# Substitutions in a nanobody against a DUF3558 protein

The target is a DUF3558 domain-containing protein from Nonomuraea, or possibly one domain of it.

Target sequence: MRRLAPAILTLALAACGAGPPAVDAGGPTGGPTGAPPGPSPSPAPIGPSMSCGSVPVTITYVPEGLSRGPRFGRIKSLTRPLEVHGLSWRGAGEELRVGVVCGVHSAERFATLVTRSSLVAHHGKPALHWRTRGDVRNFMWLERPGTAVYVAATPGLARELAEIADGVTP

Starting nanobody, numbered sequentially along the chain: EVQLVESGGGLVQPGGSLTLSCAASGSTSGISIMAWYRQAPGKKRELVAGITDGLAAFNMDSVKGRFTISRDNAKNSVYLQMNSLRAEDTAVYYCAARKRRDWGLHYWGQGTLVTVSS

This is the structural model for those sequences.
């Protein structure tokens, strides 16, 4: 099991008074020092991320033995051409794909995106699963309006699919 | 195994209302989605509405604004409130359910007939 570790930085700005103070973009260390925070909760998910121009989803689990493969921008199973941003991993004759599908703003539009699919749920959200040539297992859920998440795995990775899907976090 | 039993179908005049019910029994843990489908004579079975175990509900465009799906997880039951019924809503209505783990299994009820006629 390999965890990926990208840095995610969230900046919060506080302005008060007559105008924005001059803030050095070089990263002041002694400026607006707040009280030390208490014990922090678990860290934010780390891994490659992708988005439909909004809050990204992050891939936090990729099975061992896989290396990054090519990106993909299309899912042939979709009934309409939709914007797709996808990453792949390959190893030992197996392939994993994870991507976002953009422009699907309602569950009713989502539910018919793949003609021979099964309607299910993922953590309370509408989801579809289907198989394609070579017994590739495909799973997609509507994470939020405008963003569906897609995961696909070749047969040797099929038992990992649930954990991979659970590891794609908003 | 999961058994689904529909009820509430019948004959109703145009503009009328019906409530369909579907109760799941048997090994009901893990049912992640329940849905209503319908099949009119000579047509393919079509999805009408669905609702997840997180109560995310949707209704297809052909019934949006007229039908409302709801779900009671404690009773393992799903309901379809049908208002402003039209002749084209005449069909056998089927309850369906699926568990998250059941890639090849889809549970269906026997169907309940709704006839909308003057």
């Amino acid at each position: 099991m390999r965890r990926l570790a990208p840095a995610i930085l969230t900046l919060a700005l506080a302005a008060c008074g007559a105008g924005p103070p001059a803030v050095d973009a070089g990263g002041p260390t002694g400026g607006p020092t707040g009280a030390p925070p208490g014990p922090s909760p678990s860290p934010a998910p780390i891994g490659p991320s992708m988005s439909c121009g909004s809050v990204p989803v992050t891939i936090t689990y990729v099975p061992e033995g896989l290396s990054r493969g090519p990106r993909f921008g299309r899912i042939k199973s979709l009934t309409r051409p939709l914007e797709v941003h996808g990453l792949s991993w390959r190893g030992a004759g197996e392939e994993l794909r994870v991507g976002v599908v953009c422009g699907v703003h309602s569950a009713e539009r989502f539910a018919t995106l793949v003609t021979r699919s099964s309607l299910v749920a993922h953590h309370g959200k509408p989801a579809l699963h289907w198989r394609t040539r070579g017994d590739v297992r495909n799973f997609m859920w509507l994470e939020r309006p405008g963003t569906a998440v897609y995961v696909a795995a070749t047969p040797g990775l099929a038992r990992e699919l649930a954990e991979i899907a659970d590891g794609v976090t908003p | 195994e999961v058994q689904l039993v529909e009820s509430g179908g019948g004959l109703v005049q145009p503009g009328g209302s019906l409530t369909l019910s579907c109760a799941a029994s048997g090994s009901t843990s893990g049912i992640s989605i329940m849905a209503w489908y319908r099949q009119a004579p000579g047509k393919k079975r079509e999805l009408v509405a669905g609702i997840t175990d997180g109560l995310a509900a949707f209704n297809m465009d052909s019934v949006k604004g007229r039908f409302t799906i709801s779900r009671d997880n404690a009773k393992n039951s799903v309901y379809l409130q049908m208002n402003s019924l039209r002749a084209e809503d005449t069909a056998v209505y089927y309850c369906a359910a699926r568990k998250r783990r059941d890639w090849g299994l889809h549970y269906w009820g026997q169907g309940t007939l709704v006839t909308v006629s003057s």

All structures and outcomes here are computed predictions rather than measurements.

## Round 1: T52L

The binder's Thr52, in CDR2, rests against the target's Ala121, Gly124, Lys125 and Pro126 and hydrogen-bonds to the Gly124 backbone. Is T52L predicted to strengthen binding?

Result: No, predicted binding gets much weaker, and the variant cannot be placed reliably on the target. Leucine is larger and has no hydroxyl, so it probably crowds the site while giving up the hydrogen bond.

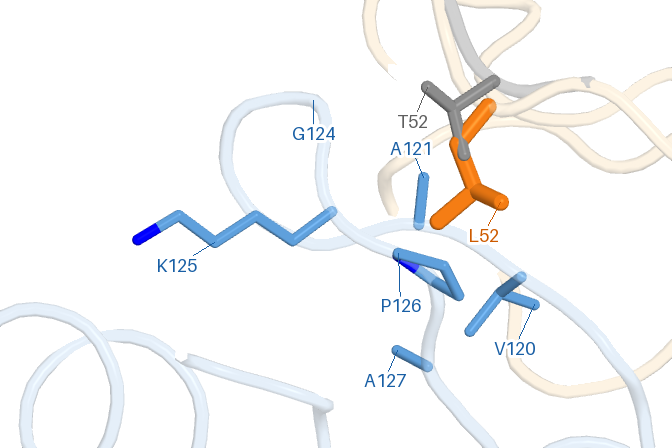
T52L laid onto the earlier pose near target Ala121, Gly124 and Pro126, with the old side chain gray, the new one orange and target residues blue. The close-ups each come from a single predicted structure, whose polar contacts are dashed; the discussion ignores those that don't recur across predictions.

## Round 2: T52S

Serine keeps the hydroxyl that the binder's Thr52 offers to target Gly124 and drops the methyl group. What is the expected binding outcome of T52S?

Result: Probably greatly diminished binding, with no dependable binding geometry. Taken with leucine, this suggests that the site needs threonine's compact, branched shape, and that a hydroxyl alone is insufficient.

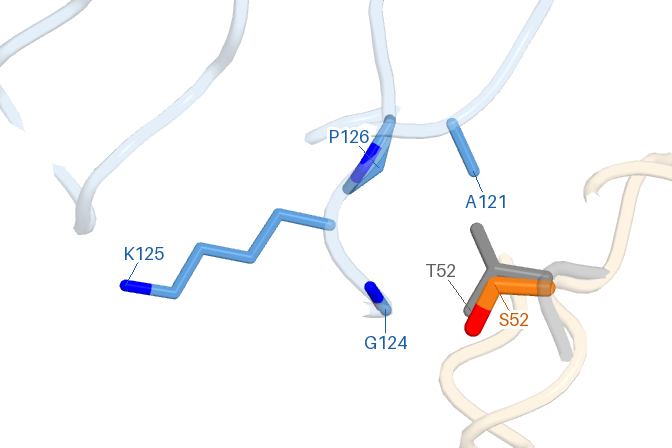
T52S laid onto the earlier pose, with target Ala121, Gly124, Lys125 and Pro126.

## Round 3: F58R

The binder's Phe58, in CDR2, lies against Ala107, Glu108 and Ala111 of a target helix and Leu119 of a target strand. Is this binder improved by F58R?

Result: It appears not; predicted binding worsens sharply, and the arrangement of the complex becomes uncertain. Although Glu108 offers an opposite charge, arginine probably cannot replace a flat ring on this largely nonpolar patch. The starting design remains the running best.

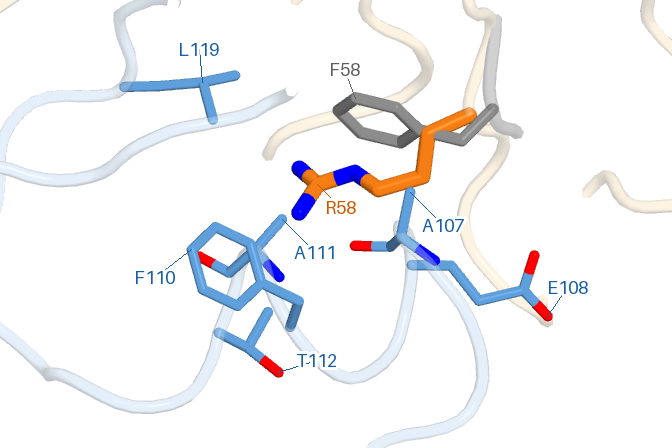
F58R laid onto the earlier pose, with target Ala107, Glu108, Ala111 and Leu119.

## Round 4: G104D

Gly104, in the binder's CDR3, makes no consistent contact with the target. Does G104D strengthen modelled binding?

Result: Yes, it greatly strengthens predicted binding. Asp104 forms salt bridges with the target's Arg131 and Arg137, so the gain likely comes from pairing with positive charges that glycine leaves unused. G104D is carried forward.

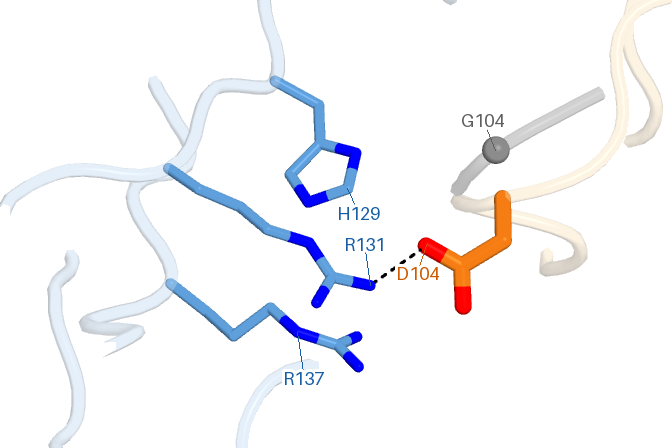
G104D with target His129, Arg131 and Arg137.

## Round 5: I33Y

The binder's Ile33, in CDR1, sits on the target strand residues Leu119 and Val120. What is the expected binding outcome of I33Y?

Result: Probably much poorer binding than the running best, and no trustworthy pose emerges. Isoleucine seems well matched to these aliphatic neighbours, whereas tyrosine's longer ring and polar tip may not fit.

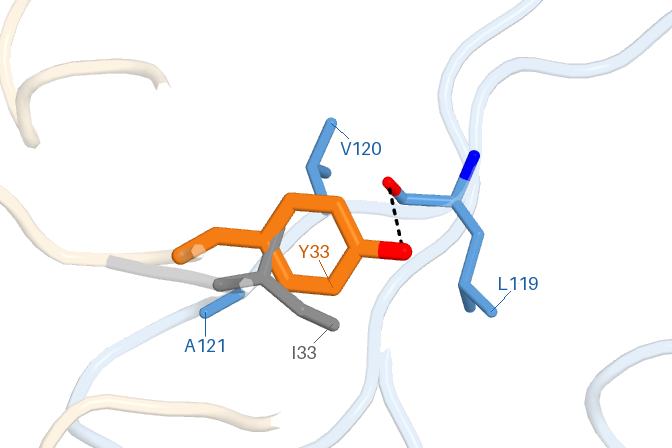
I33Y with target Leu119, Val120 and Ala121.

## Round 6: R100L

The binder's Arg100, in CDR3, forms a salt bridge with target Asp166 in the starting design, but in the running best it only grazes target Ala121 and His123. Is this binder improved by R100L?

Result: It appears so; predicted binding improves. Leu100 settles onto the target's Val120 and Phe139, probably a better use of the position than a loosely engaged charge. The binder's Trp103 also gains contact with target Arg131, while losing its contact with Phe139 and a backbone hydrogen bond to His129. R100L joins G104D in the running best.

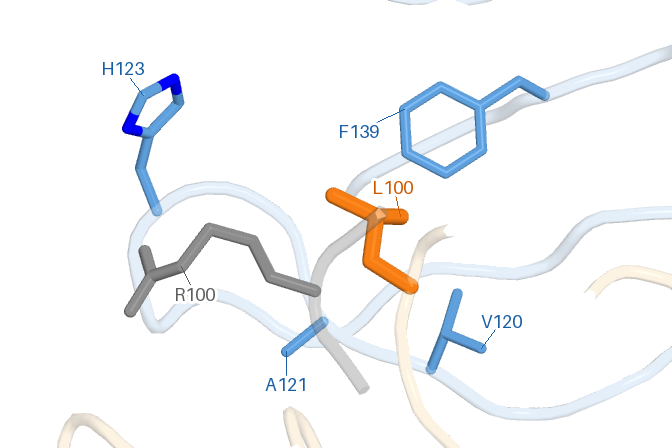
R100L with target Val120, Ala121, His123 and Phe139.

## Round 7: N59Y

Asn59, in the binder's CDR2, makes only glancing contact with target Glu108. Is N59Y predicted to strengthen binding?

Result: No, modelled binding gets far weaker. Tyr59 brushes Glu108 just as lightly, so the contacts do not explain the loss.

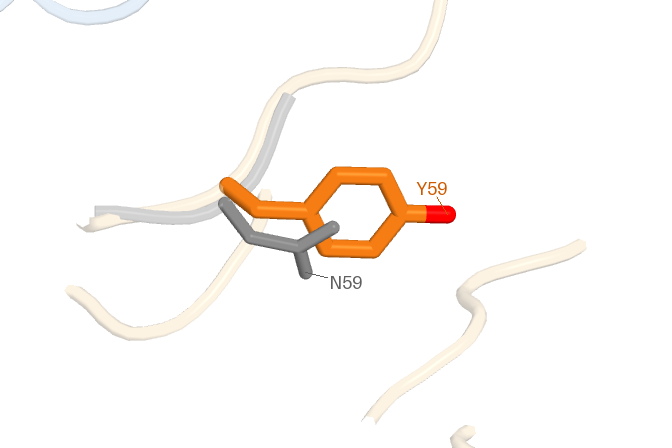
N59Y, with no target residue close enough to be drawn.

## Round 8: G54A

The binder's Gly54, also in CDR2, lies just within reach of Gly124 in a target loop. What is the expected binding outcome of G54A?

Result: Probably unchanged binding. Ala54 now rests on Gly124 and the binder's Phe58 reaches target Pro126, but the binder's Leu100 loses target Val120. These small changes may cancel, and the running best keeps glycine.

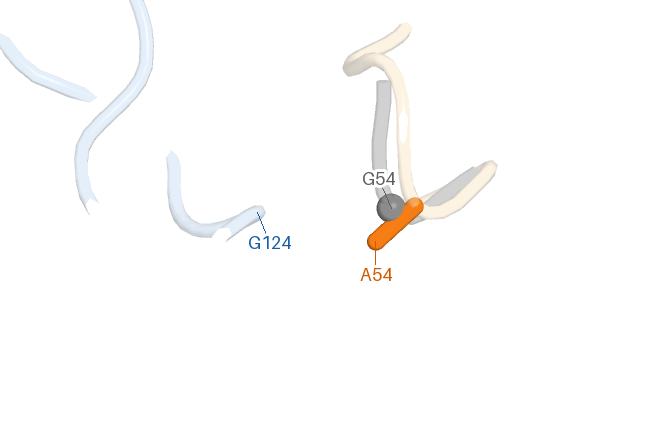
G54A with target Gly124.

## Round 9: S32D

The binder's Ser32, in CDR1, touches target Ala121 and hydrogen-bonds to its backbone. Is this binder improved by S32D?

Result: It appears not; computed binding worsens. Asp32 still touches Ala121 but loses the hydrogen bond, and the binder's Arg98 no longer packs against target Ser118. Serine can donate a side-chain hydrogen bond and charged aspartate cannot, which may explain the difference.

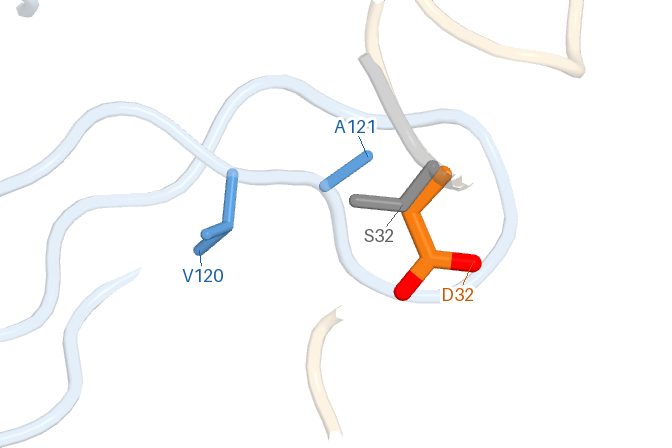
S32D with target Val120 and Ala121.

## Round 10: W103P

Trp103, in the binder's CDR3, spreads across the target's His129, Trp130, Arg131, Arg137, Asn138 and Leu161. Does W103P strengthen modelled binding?

Result: No, predicted binding gets weaker. Of those partners, Pro103 keeps only His129. It gains a backbone hydrogen bond with target Ser118, while the binder's Arg98 loses its own bond to that residue. Proline's small ring probably leaves too much of the surface uncovered.

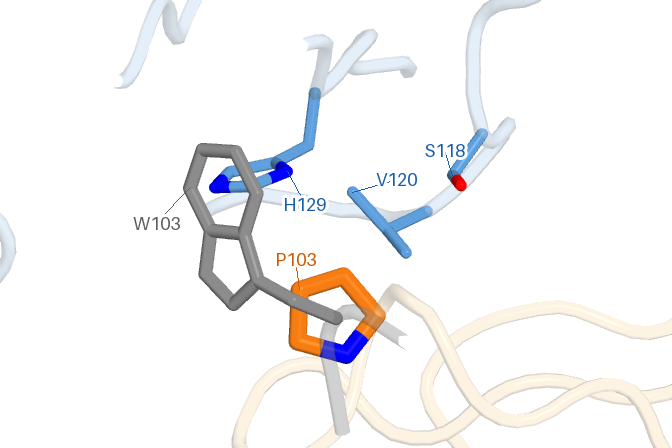
W103P with the old binder laid onto the new pose, near target Ser118, Val120 and His129.

## Round 11: I33W

This substitution puts a double ring where the binder's Ile33 meets target Leu119 and Val120. What is the expected binding outcome of I33W?

Result: Probably severely diminished binding, with no reliable placement on the target. Both aromatic replacements fare badly, which suggests that space against this strand is limited.

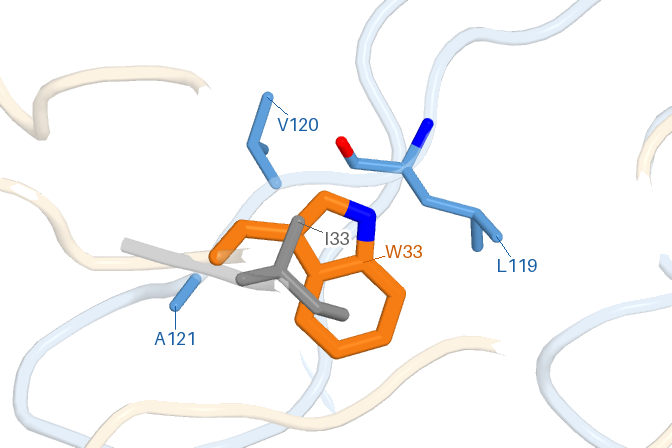
I33W with target Leu119, Val120 and Ala121.

## Round 12: R101P

The binder's Arg101, in CDR3, only skims target Ala162. Is this binder improved by R101P?

Result: It appears not; predicted binding worsens. Pro101 has no lasting target contact, and its neighbours change too: binder Leu100 loses target Val120 and Phe139, and binder Trp103 trades target Arg131 for Phe139. Proline restricts the backbone, so it may bend the loop away from its preferred fit.

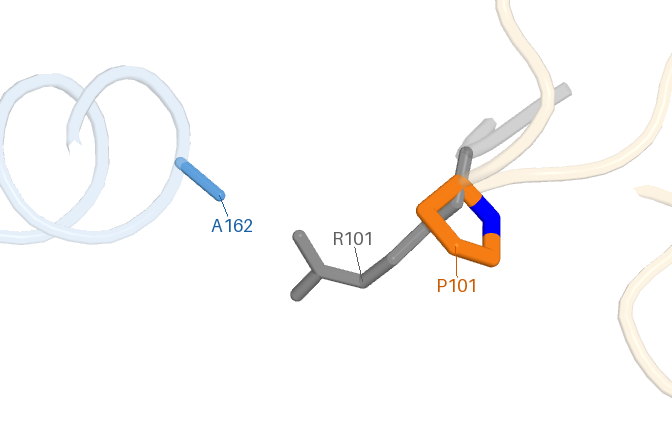
R101P with target Ala162.

## Round 13: W103S

Here a small polar side chain replaces the binder's Trp103, whose target partners include His129, Arg131 and Leu161. Is W103S predicted to strengthen binding?

Result: No, computed binding gets much weaker, and the complex has no well-defined pose. Serine likely offers too little surface to stand in for the broad indole ring.

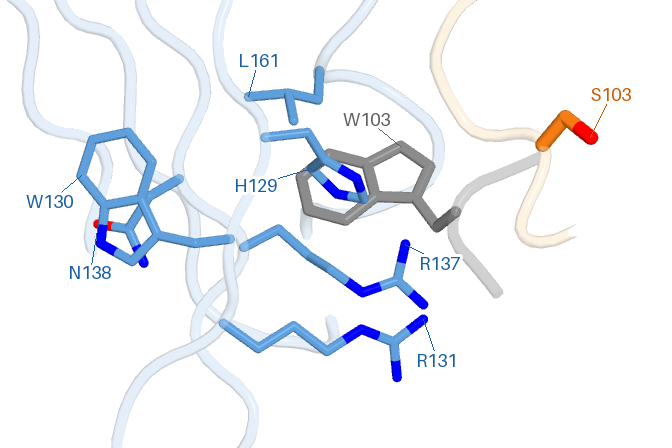
W103S with target His129, Trp130, Arg131, Arg137, Asn138 and Leu161.

## Round 14: A56I

The binder's Ala56, in CDR2, lightly touches target Gly124 and Pro126. What is the expected binding outcome of A56I?

Result: Probably improved binding. Ile56 nestles against the target's Lys125 and Pro126. The longer nonpolar side chain plausibly reaches surface that alanine cannot cover, such as the proline ring and the hydrocarbon part of the lysine. The running best now carries G104D+R100L+A56I.

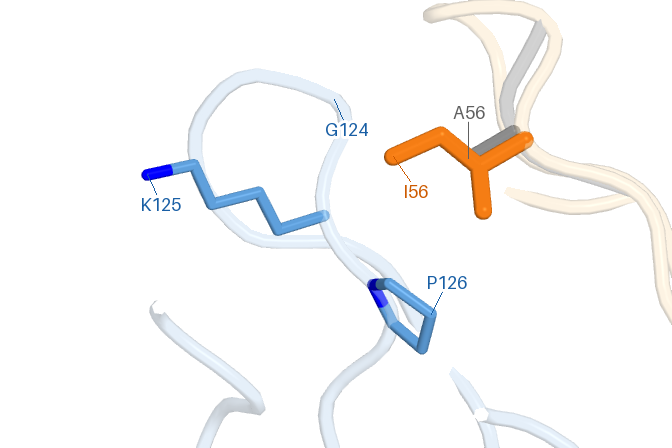
A56I with target Gly124, Lys125 and Pro126.

## Round 15: R98N

The binder's Arg98, in CDR3, hydrogen-bonds to target Ser118 and lies against both Ser118 and Val120. Is this binder improved by R98N?

Result: It appears not; predicted binding stays about the same. Asn98 instead bonds to the backbone of target Leu119, and the binder's His106 picks up a hydrogen bond to Ser118. One polar arrangement seems to compensate for the other, and Arg98 stays.

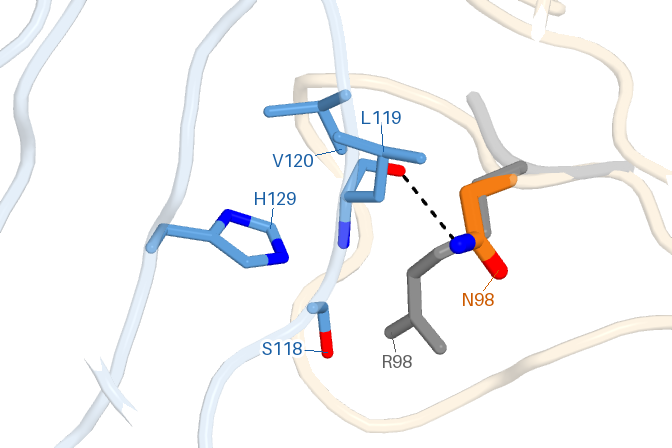
R98N with target Ser118, Leu119, Val120 and His129.

## Round 16: L100F

In the running best, the binder's Leu100 contacts target Val120 and Phe139. Does L100F strengthen modelled binding?

Result: No, predicted binding gets weaker. Phe100 leaves those partners and merely brushes target Ala121 and His122. Binder Trp103 loses target Arg131, though binder Arg98 gains a hydrogen bond to the target's Leu119 backbone. Leucine outperforms both arginine and phenylalanine, so shape probably matters along with nonpolar character.

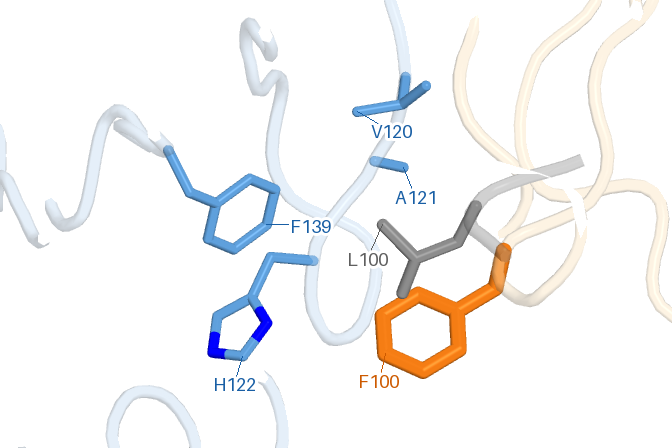
L100F with target Val120, Ala121, His122 and Phe139.

## Round 17: W103Y

The binder's Trp103 now covers target His129, Trp130, Arg131, Arg137 and Leu161, and tyrosine would keep the position aromatic. What is the expected binding outcome of W103Y?

Result: Probably diminished binding. Tyr103 touches only the target's Val120 and His129. A single ring apparently cannot span the surface that tryptophan does, so Trp103 stays.

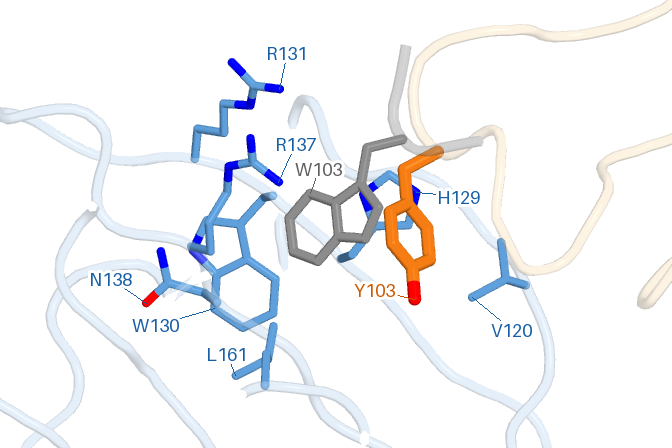
W103Y with target Val120, His129, Trp130, Arg131, Arg137 and Leu161.

## The overall best: A56I+R100L+G104D

The best design carries A56I+R100L+G104D and is predicted to bind far better than the start, with a confidently modelled interface. In this model the binder's Asp104 keeps its salt bridge to target Arg131, though not the one to Arg137.

Final sequence: EVQLVESGGGLVQPGGSLTLSCAASGSTSGISIMAWYRQAPGKKRELVAGITDGLIAFNMDSVKGRFTISRDNAKNSVYLQMNSLRAEDTAVYYCAARKLRDWDLHYWGQGTLVTVSS

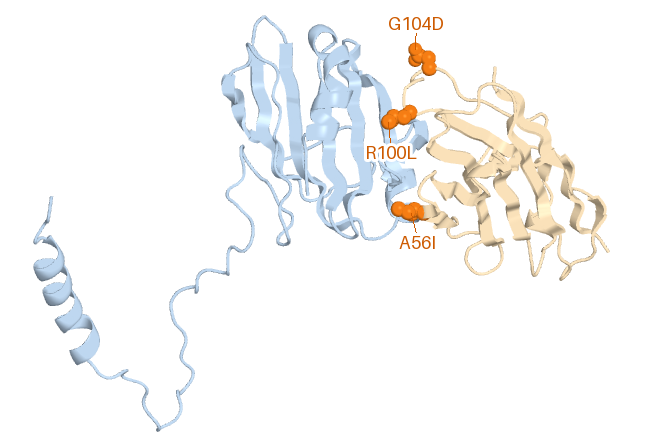
The whole final complex, with the target pale blue, the binder pale orange and the side chains of A56I+R100L+G104D as orange spheres.

## What this target wants from a binder

Along the target stretch from Leu119 to Pro126, the predictions favor compact, closely fitting binder side chains: Ser32 and Thr52 for hydrogen bonds to the backbone, and aliphatic Ile33, Ile56 and Leu100 for packing. They favor aromatic rings at two other binder positions, Phe58 against the target helix and Leu119, and Trp103 across the surface around target His129.

The favored design also pairs opposite charges, with binder Asp104 facing target Arg131. The binder's framework residues Asp61 and Lys64 pair with target Arg109 and Glu108, respectively, although no round tests them. Binder positions 54 and 98 show some latitude, accepting alanine and asparagine with little predicted change.

In the binder, the predictions disfavor large aromatics at 33, phenylalanine at 100, leucine or serine at 52, aspartate at 32, arginine at 58, proline at 101 and smaller replacements for Trp103. They also disfavor tyrosine at 59, a reminder that a residue with little target contact is not necessarily free to change.